# Editing an antibody Fv against lumazine synthase

The starting design was an antibody Fv, with a heavy chain (HC) and a light chain (LC), modelled against 6,7-dimethyl-8-ribityllumazine synthase from an unclassified Candidatus Pelagibacter. All structures and binding outcomes here were computed, and none has been measured.

Target sequence: MKKNCLIVISNFYQVISNNLLKGTIKILNDNKIKYDLRIVDGCFEIPQLVNILLKRKKYSFCVVLGCIIKGQTPHFSLLSKTVINEIMQISVKYSCPIGYGIISCINKKQAIIRSSGKKNKGAEATKAAISILKNI

Starting design: VH: QVQLVQSGAEVKKPGSSVKVSCKASGGTFSDAATGWVRQAPGQGLEWMGVISLYFEIKDYPQRFQGRVTITADESTATAYMELRSLRSDDTAVYYCARIPIGEEFQGFYDYWGQGTLVTVSS VL: DIQMTQSPSSLSASVGDRVTITCRASDMILNFVNWYQHKPGEAPKLLIYSAKKLHTGVPSRFSGSGSGTDFTLTINNLQPEDFATYYCQQGGLVLTSFGGGTKVEIK

A model of the two together, with the target as the first chain:
């Protein structure tokens, strides 16, 4: 059975989101995994759309991507915690591994670093989700 | 009114180095990154790298790793691109360009320098 | 790395024509495509960013569209000053790339 991935990405911080996506796609291509891509405006929408889409179609795993920056996002800590908790609950609900590539950053500098090169959190989240699949 | 003024044309021998300067005016230097792009005769635009003092980032295409160094001096608002071990196929017009970091950080090159012709011949 | 493939490499058109230039990314990118105009002896000039947003001072006869992998630049009512080479760019701070260019020649 061919593996397929659902990617849901917030494009609120376009440069950072594109960097995260490049990292994810590189890992998927290296593993010859096909994917569907869905784009939302903000990170709050990500858990809602993932839940809807996983109800409608089976995926081997999902990767969620986005960025939340302190001081530019109202209720930074609350939003960050809420999104993580909701994504974990959805992963358990559908028995679907979800690589978590939504980065919560104190500023744009941190966001660029964590979305670039060897520190690319999109790539790391994708590897983590694939690793979970290897144990089932 | 942002302006980027580059250093003048240069003629170089193979194996030597060239260092092109790009002085920015009409804005705050640290509010933007500087990208470098070249165009060889009859060819398209080729990305050579980027520097951002604000993000503390330098990046280059793999094919230029080890040959190119991009630096910047905030006190003079000047970026530099040095290309080493020159070959005849490095003959090109070299451009610097500004990448704004403001509220809408979108990764586009909004203002470009006038270009610097570097000719590599024996 | 993401490669940007432009087509056509050149075209001829008359003043008043509508021309369309396409750019395809080798992998999915968001709306992260910029378009530039480059005339001989001049520096490149930004036209469109984020696939479809006009840069300040760019005439409304220029428009961009597309998402994912396929993007277009459209010039409506082609003018004599639009004779130039046009480039797409997969935007970003790092690991950006340009298409091969499309030369627009006036008949």
């Amino acid at each position: 059975m061919k593996k397929n991935c659902l990617i849901v990405i917030s494009n609120f911080y376009q440069v950072i989101s594109n960097n995260l996506l490049k990292g994810t796609i590189k890992i998927l291509n290296d593993n010859k995994i096909k994917y569907d891509l869905r784009i939302v405006d903000g990170c709050f929408e990500i858990p809602q759309l993932v839940n809807i889409l996983l109800k409608r179609k089976k995926y081997s795993f999902c990767v969620v991507l986005g960025c939340i920056i302190k001081g530019q996002t109202p209720h930074f800590s609350l939003l960050s915690k809420t999104v993580i908790n909701e994504i974990m609950q959805i992963s358990v609900k559908y028995s679907c591994p979800i690589g978590y590539g939504i980065i919560s950053c104190i500023n744009k500098k941190q966001a660029i670093i964590r979305s670039s090169g060897k520190k690319n959190k999109g790539a790391e989240a994708t590897k983590a989700a694939i690793s979970i699949l290897k144990n089932i | 009114q942002v302006q980027l003024v580059q250093s003048g044309a240069e003629v170089k021998k193979p194996g030597s180095s060239v260092k092109v300067s790009c002085k920015a005016s009409g804005g705050t230097f640290s509010d933007a990154a500087t990208g470098w792009v070249r165009q060889a005769p009859g060819q398209g635009l080729e990305w050579m790298g980027v520097i951002s003092l604000y993000f503390e980032i330098k990046d280059y295409p793999q094919r230029f790793q080890g040959r190119v160094t991009i630096t910047a001096d905030e006190s003079t608002a000047t970026a530099y691109m040095e290309l080493r071990s020159l070959r005849s196929d490095d003959t090109a017009v070299y451009y610097c360009a500004r990448i704004p970091i403001g509220e809408e950080f979108q990764g586009f090159y909004d203002y470009w320098g006038q270009g610097t012709l570097v000719t590599v011949s024996s | 790395d993401i490669q940007m493939t432009q087509s056509p490499s050149s075209l001829s058109a008359s003043v008043g024509d509508r021309v369309t230039i396409t750019c395809r990314a080798s992998d999915m990118i968001l709306n992260f495509v910029n378009w530039y105009q480059h005339k001989p002896g001049e520096a490149p000039k930004l036209l469109i960013y984020s696939a479809k947003k006009l840069h300040t001072g760019v005439p409304s006869r220029f428009s961009g569209s597309g998402s994912g992998t396929d993007f277009t630049l459209t010039i409506n009512n082609l003018q004599p000053e639009d004779f130039a080479t046009y480039y797409c760019q997969q935007g970003g701070l790092v690991l950006t790339s340009f298409g091969g260019g499309t030369k627009v020649e006036i008949k």

Residues are numbered sequentially along each chain, without an antibody numbering scheme.

CDR-L1 lay across the target helix bearing Gln14, Val15 and Asn18 and reached the neighbouring strands at Ile9, Leu37 and Ile39. CDR-H2 rested on a second helical patch formed by target Lys108, Lys109 and Ile112. CDR-H3 touched both patches, while CDR-L3 hydrogen-bonded to target Lys22.

## Mutant 1: LC Leu30Gly

LC Leu30Gly was classified as affinity-reducing in the prediction. This CDR-L1 leucine had nestled among target Ile9, Asn11, Ser17, Asn18, Leu21 and Ile39. The mutant could not be placed reliably, but glycine presumably left that partly hydrophobic pocket empty. The starting design was kept.

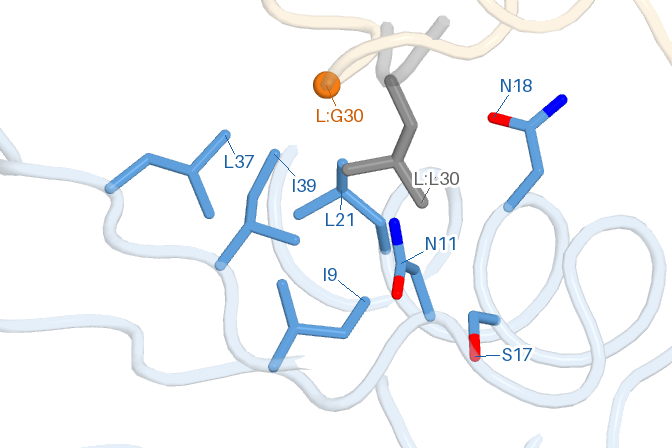
LC Leu30Gly near target Ile9, Leu21 and Ile39, with the old side chain gray, the new residue orange and the target blue. These views use one predicted model apiece and draw its polar contacts as dashes; the text counts only contacts that most of the models share.

## Mutant 2: LC Phe32Arg and Ser50Gln

With LC Phe32Arg and Ser50Gln, the predicted hold on the target loosened. Phe32 had covered target Gln14, Val15 and Asn18, and Ser50 in CDR-L2 had hydrogen-bonded to Gln14. Two long side chains may have crowded this helix, though no dependable structure emerged. Both edits were dropped.

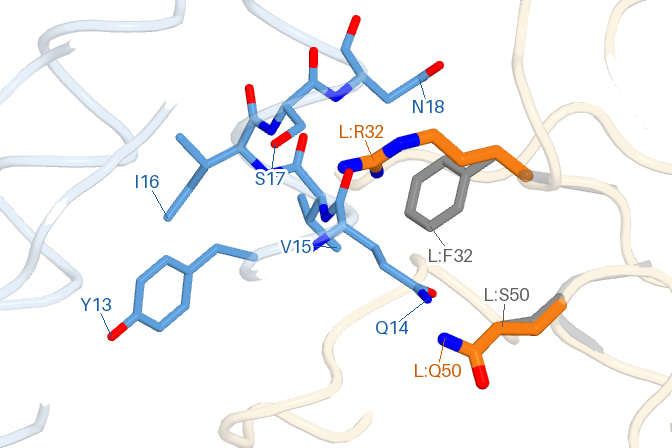
LC Phe32Arg and Ser50Gln, laid onto the earlier pose near target Gln14, Val15 and Asn18.

## Mutant 3: LC Phe32Trp and Gly91Ala

Introducing LC Phe32Trp and Gly91Ala decreased predicted affinity. Gly91 in CDR-L3 had only grazed target Asn18 and Lys22. Both edits added bulk beside the helix that Phe32 rested on, so crowding was plausible, but the pose was uncertain. Neither was kept.

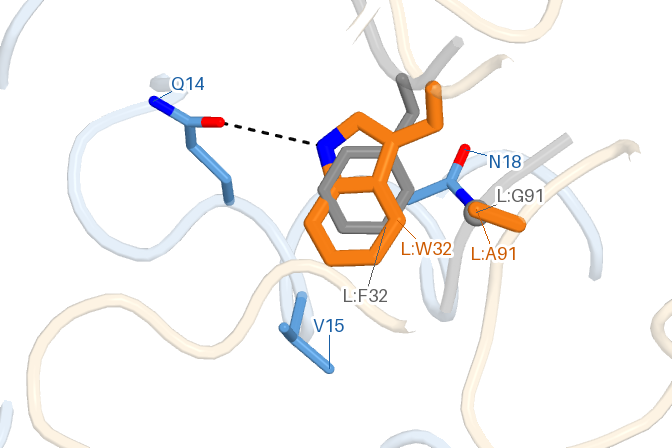
LC Phe32Trp and Gly91Ala beside target Gln14, Val15 and Asn18.

## Mutant 4: LC Asn31Phe and Leu95Ile

The LC Asn31Phe and Leu95Ile mutant was predicted to be affinity-reducing. Asn31 had hydrogen-bonded to target Asn11, which a phenyl ring cannot do, while Leu95 in CDR-L3 had brushed target Lys22. Losing the bond may have mattered, although the placement was unreliable and neither edit was isolated. The starting design remained.

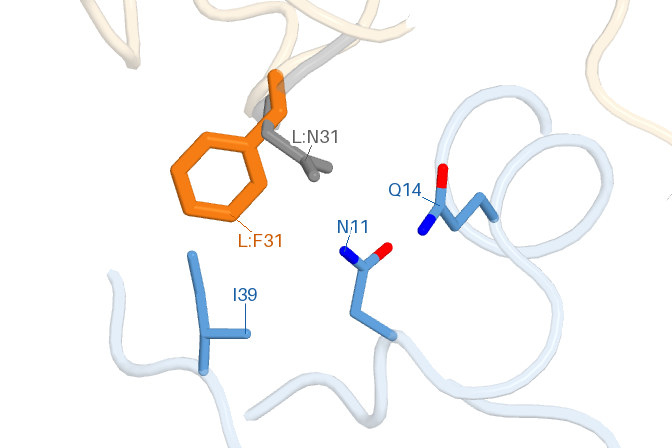
LC Asn31Phe near target Asn11, Gln14 and Ile39.

## Mutant 5: HC Phe105Leu

With HC Phe105Leu, the modelled grip tightened. The CDR-H3 phenylalanine had leaned on target Val15 and Ile112. Leucine lay against Val15 and Ile16 and gained a backbone-to-backbone hydrogen bond with Val15, suggesting that the smaller side chain let the loop settle closer.

HC Glu104 also reached target Phe12, while LC Asp27 lost its packing on target Ile25. This became the best design so far.

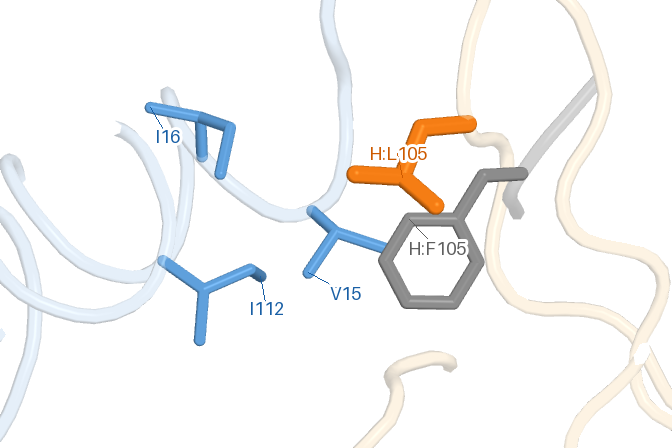
HC Phe105Leu among target Val15, Ile16 and Ile112.

## Mutant 6: LC Ile29Phe and Leu95Tyr

Introducing LC Ile29Phe and Leu95Tyr lowered computed affinity relative to the best design so far. The original residues had only skimmed target Asn18 and Lys22, respectively. Aromatic rings may have disturbed the loops, but no trustworthy pose showed how. Both edits were discarded.

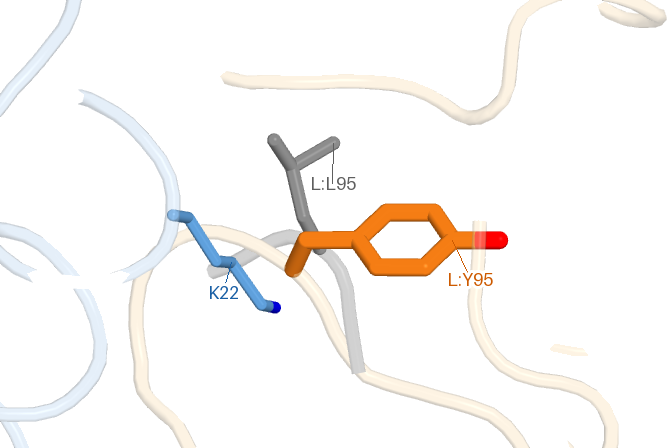
LC Leu95Tyr beside target Lys22.

## Mutant 7: HC Phe55Val and Glu103Tyr

HC Phe55Val with Glu103Tyr was classified as strongly affinity-reducing in the prediction. Phe55 in CDR-H2 had spanned target Lys108, Lys109 and Ile112, while Glu103 had lightly touched target Tyr13 and Lys108. The pose was unresolved. Less nonpolar cover, or losing a negative charge near lysine, could have contributed. Neither edit was retained.

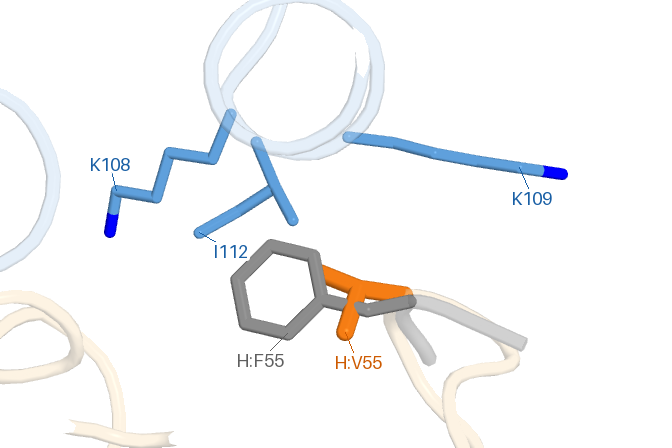
HC Phe55Val, laid onto the earlier pose by target Lys108, Lys109 and Ile112.

## Mutant 8: HC Glu56Trp and Gly107Leu

With HC Glu56Trp and Gly107Leu, the predicted hold loosened sharply. Glu56 had packed against target Lys109 and formed a salt bridge that tryptophan cannot make. Leucine also added bulk where Gly107 had grazed target Val15. Either change could have hurt, and no reliable complex resulted. Both were dropped.

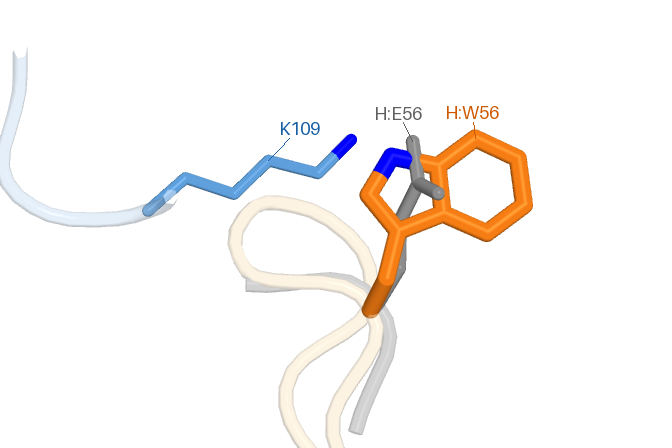
HC Glu56Trp, laid onto the earlier pose beside target Lys109.

## Mutant 9: LC Leu30Gly

Introducing LC Leu30Gly, this time on the HC Leu105 background, greatly decreased predicted affinity. Here leucine had contacted target Ile9, Ser17, Leu21, Leu37 and Ile39. The glycine mutant again lacked a dependable pose, strengthening the inference that this pocket needed filling. Leucine stayed.

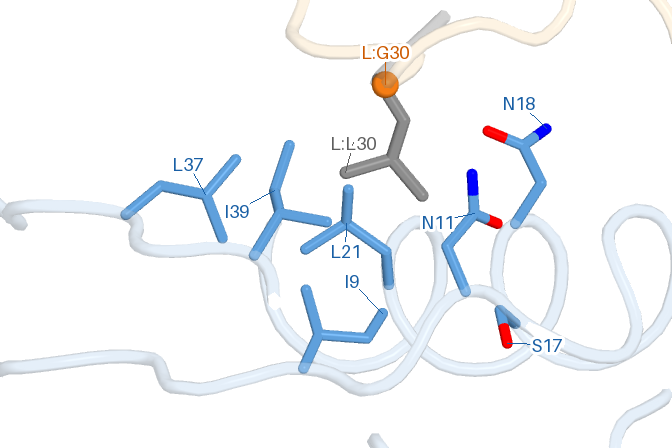
LC Leu30Gly, laid onto the earlier pose near target Ile9, Leu21, Leu37 and Ile39.

## Mutant 10: LC Phe32Asp and Leu93Ile

The LC Phe32Asp and Leu93Ile mutant was predicted to be affinity-enhancing. Asp32 gave up the ring's packing and only brushed target Gln14 and Val15. In CDR-L3, Ile93 settled against Val15, which leucine had merely skimmed.

LC Leu30 gained packing on target Asn18, and HC Leu105 traded packing on target Val15 for Tyr13, while LC Met28 left target Ile25. A smaller residue 32 may have allowed this rearrangement, but neither edit was tested alone. Both were carried forward.

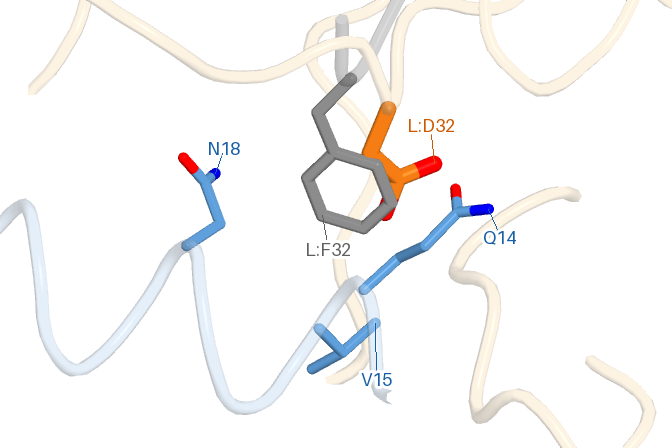
LC Phe32Asp beside target Gln14, Val15 and Asn18.

## Mutant 11: LC Leu95Arg

With LC Leu95Arg, the modelled grip loosened markedly. Leucine had made only slight contact with target Lys22. Arginine brought a long, positively charged side chain near that lysine, so repulsion or crowding was plausible, though the pose was uncertain. The edit was discarded.

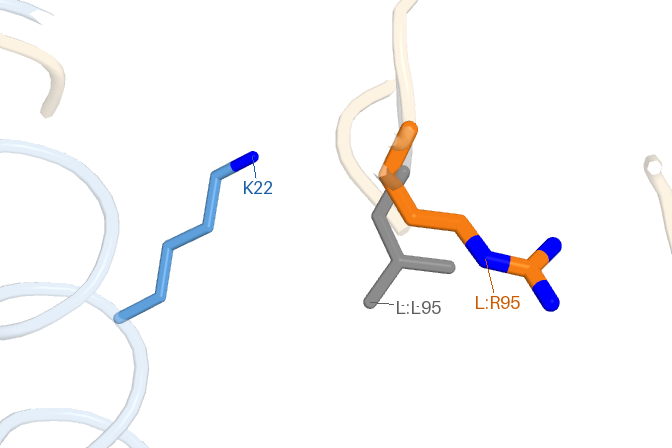
LC Leu95Arg next to target Lys22.

## Mutant 12: HC Glu104Asp and LC Leu30Ile

Introducing HC Glu104Asp and LC Leu30Ile left predicted affinity about the same. Asp104 lost glutamate's packing on target Phe12 and its backbone bond with Gln14. Ile30 kept target Ile9, Asn11, Leu21 and Ile39 but released Ser17 and Asn18.

Other contacts fell away too, including the backbone bond from HC Leu105 to target Val15. New contacts from HC Tyr54 to target Lys109 and HC Ile101 to target Ile112 may have compensated. The best design so far was unchanged.

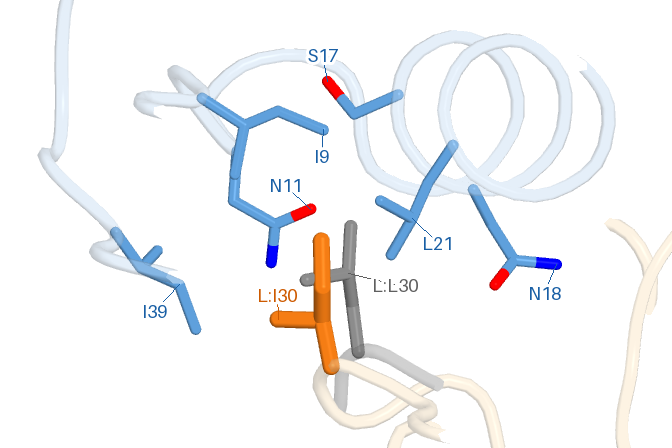
LC Leu30Ile among target Ile9, Asn11, Leu21 and Ile39.

## Mutant 13: HC Phe55Ser and LC Leu30Arg

HC Phe55Ser with LC Leu30Arg was predicted to be strongly affinity-reducing. Serine removed the ring covering target Lys108, Lys109 and Ile112, and arginine put a charge where leucine had met target Ile9, Leu21 and Ile39. Both plausibly spoiled nonpolar packing, although no reliable pose was found. Neither was kept.

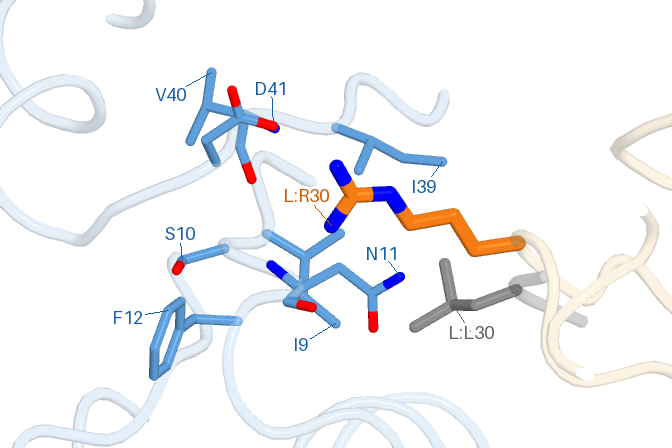
LC Leu30Arg, laid onto the earlier pose near target Ile9, Asn11, Ile39 and Asp41.

## Mutant 14: HC Tyr54Gly and Ile101Leu

With HC Tyr54Gly and Ile101Leu, the predicted hold tightened. Tyr54 had by then only grazed target Lys108 and Lys109, and neither Gly54 nor either residue at 101 made steady contact. LC Gly91 gained a backbone hydrogen bond to target Asn18, while LC Ile93 lost its packing on target Val15. These contacts did not clearly explain the gain. Both edits were carried forward.

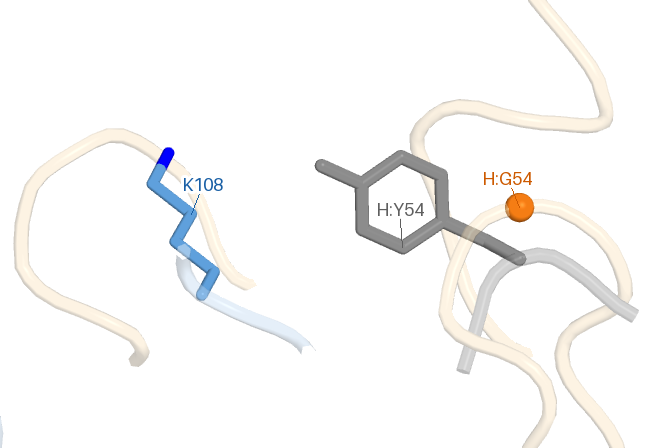
HC Tyr54Gly near target Lys108.

## Mutant 15: HC Leu105Thr and LC Gly92Lys

Introducing HC Leu105Thr and LC Gly92Lys sharply decreased computed affinity. Leu105 had packed against target Tyr13, Ile16 and Lys108 and bonded to the Val15 backbone, while Gly92 had skimmed Val15. Threonine offered less nonpolar surface, and lysine may have crowded the helix, but the pose was unresolved. Both were dropped.

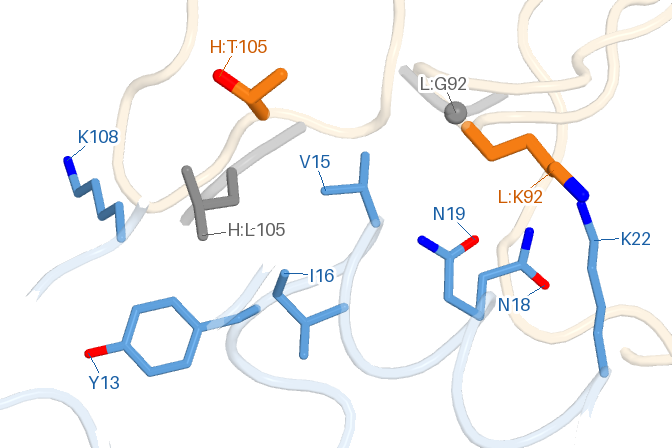
HC Leu105Thr and LC Gly92Lys, laid onto the earlier pose near target Tyr13, Val15, Ile16 and Lys108.

## Mutant 16: HC Gly102Ala and LC Leu95Ala

The HC Gly102Ala and LC Leu95Ala mutant was predicted to be roughly affinity-neutral. Ala102 lost glycine's backbone hydrogen bond to target Lys108. Ala95 preserved the backbone bond that Leu95 now made to target Lys22, so that bond apparently needed no large side chain. HC Glu56 switched its salt bridge from target Lys109 to Lys119, and HC Leu101 reached target Ile112, perhaps balancing the losses. Neither edit was adopted.

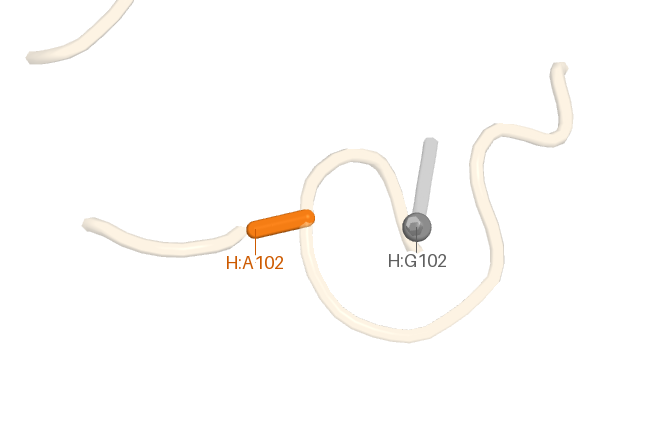
HC Gly102Ala, with the old binder laid onto the new pose and no target residue close enough to be drawn.

## Mutant 17: LC Asp32Asn and Val94Thr

With LC Asp32Asn and Val94Thr, the modelled grip tightened. Asn32 brushed target Gln14 and Val15 just as aspartate had. Thr94 kept valine's light contact with target Asn19 and Ser116, polar neighbours that could suit its hydroxyl, but left Lys22.

Elsewhere, HC Leu101 gained a backbone bond to target Lys108, and LC Ile2 and Met28 packed against target Lys22 and Ile25. The HC Glu103 salt bridge to target Lys108 was lost, along with some packing by HC Phe55 and Leu105. The benefit may have been indirect, and both edits were kept.

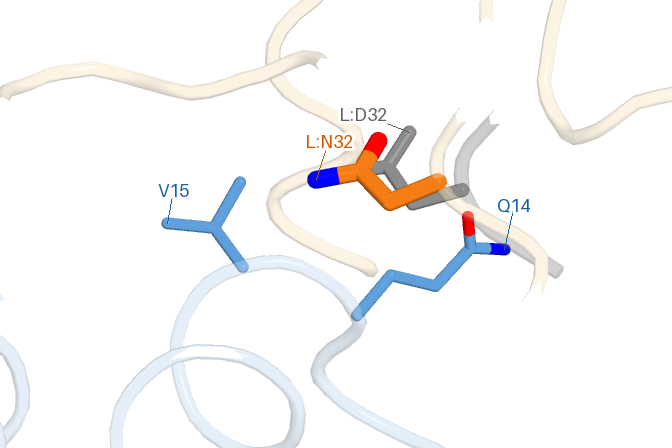
LC Asp32Asn beside target Gln14 and Val15.

## The final design

Mutant 17 was the best overall, with a confidently modelled interface and far better predicted binding than the start. It carried HC Tyr54Gly, Ile101Leu and Phe105Leu, and LC Phe32Asn, Leu93Ile and Val94Thr.

Final design: VH: QVQLVQSGAEVKKPGSSVKVSCKASGGTFSDAATGWVRQAPGQGLEWMGVISLGFEIKDYPQRFQGRVTITADESTATAYMELRSLRSDDTAVYYCARIPLGEELQGFYDYWGQGTLVTVSS VL: DIQMTQSPSSLSASVGDRVTITCRASDMILNNVNWYQHKPGEAPKLLIYSAKKLHTGVPSRFSGSGSGTDFTLTINNLQPEDFATYYCQQGGITLTSFGGGTKVEIK

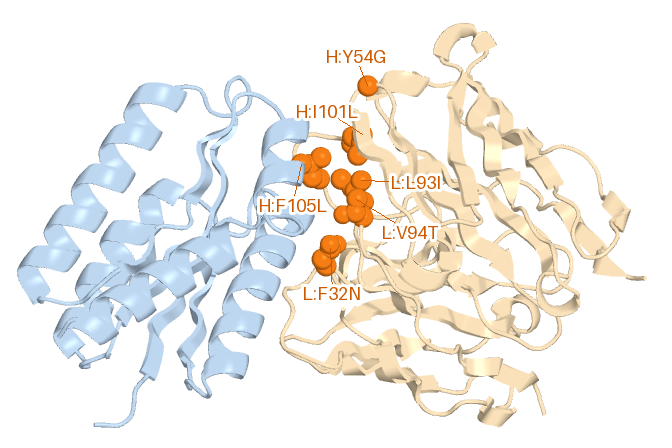
The final complex, with the target pale blue, the binder pale orange and the changed side chains as orange spheres.

## What this target wants from a binder

The predictions favored an aliphatic side chain at LC 30, filling the pocket at target Ile9, Leu21 and Ile39, with leucine retained and isoleucine apparently tolerated. They also favored leucine over phenylalanine at HC 105, where it met target Ile16 and bonded to the Val15 backbone.

Less certainly, since the evidence came from paired edits, they favored an aromatic HC 55 and an acidic HC 56 against target Lys108 and Lys109. The same caution applied to LC Asn31 and Ser50 as hydrogen-bond partners for target Asn11 and Gln14, a compact polar LC 32, and LC Ile93 against target Val15.

The clearest choices to avoid were glycine at LC 30 and arginine at LC 95, near target Lys22. Adding bulk at LC 32, LC Gly91, LC Gly92 or HC Gly107 also accompanied weaker predicted binding, though always alongside another edit.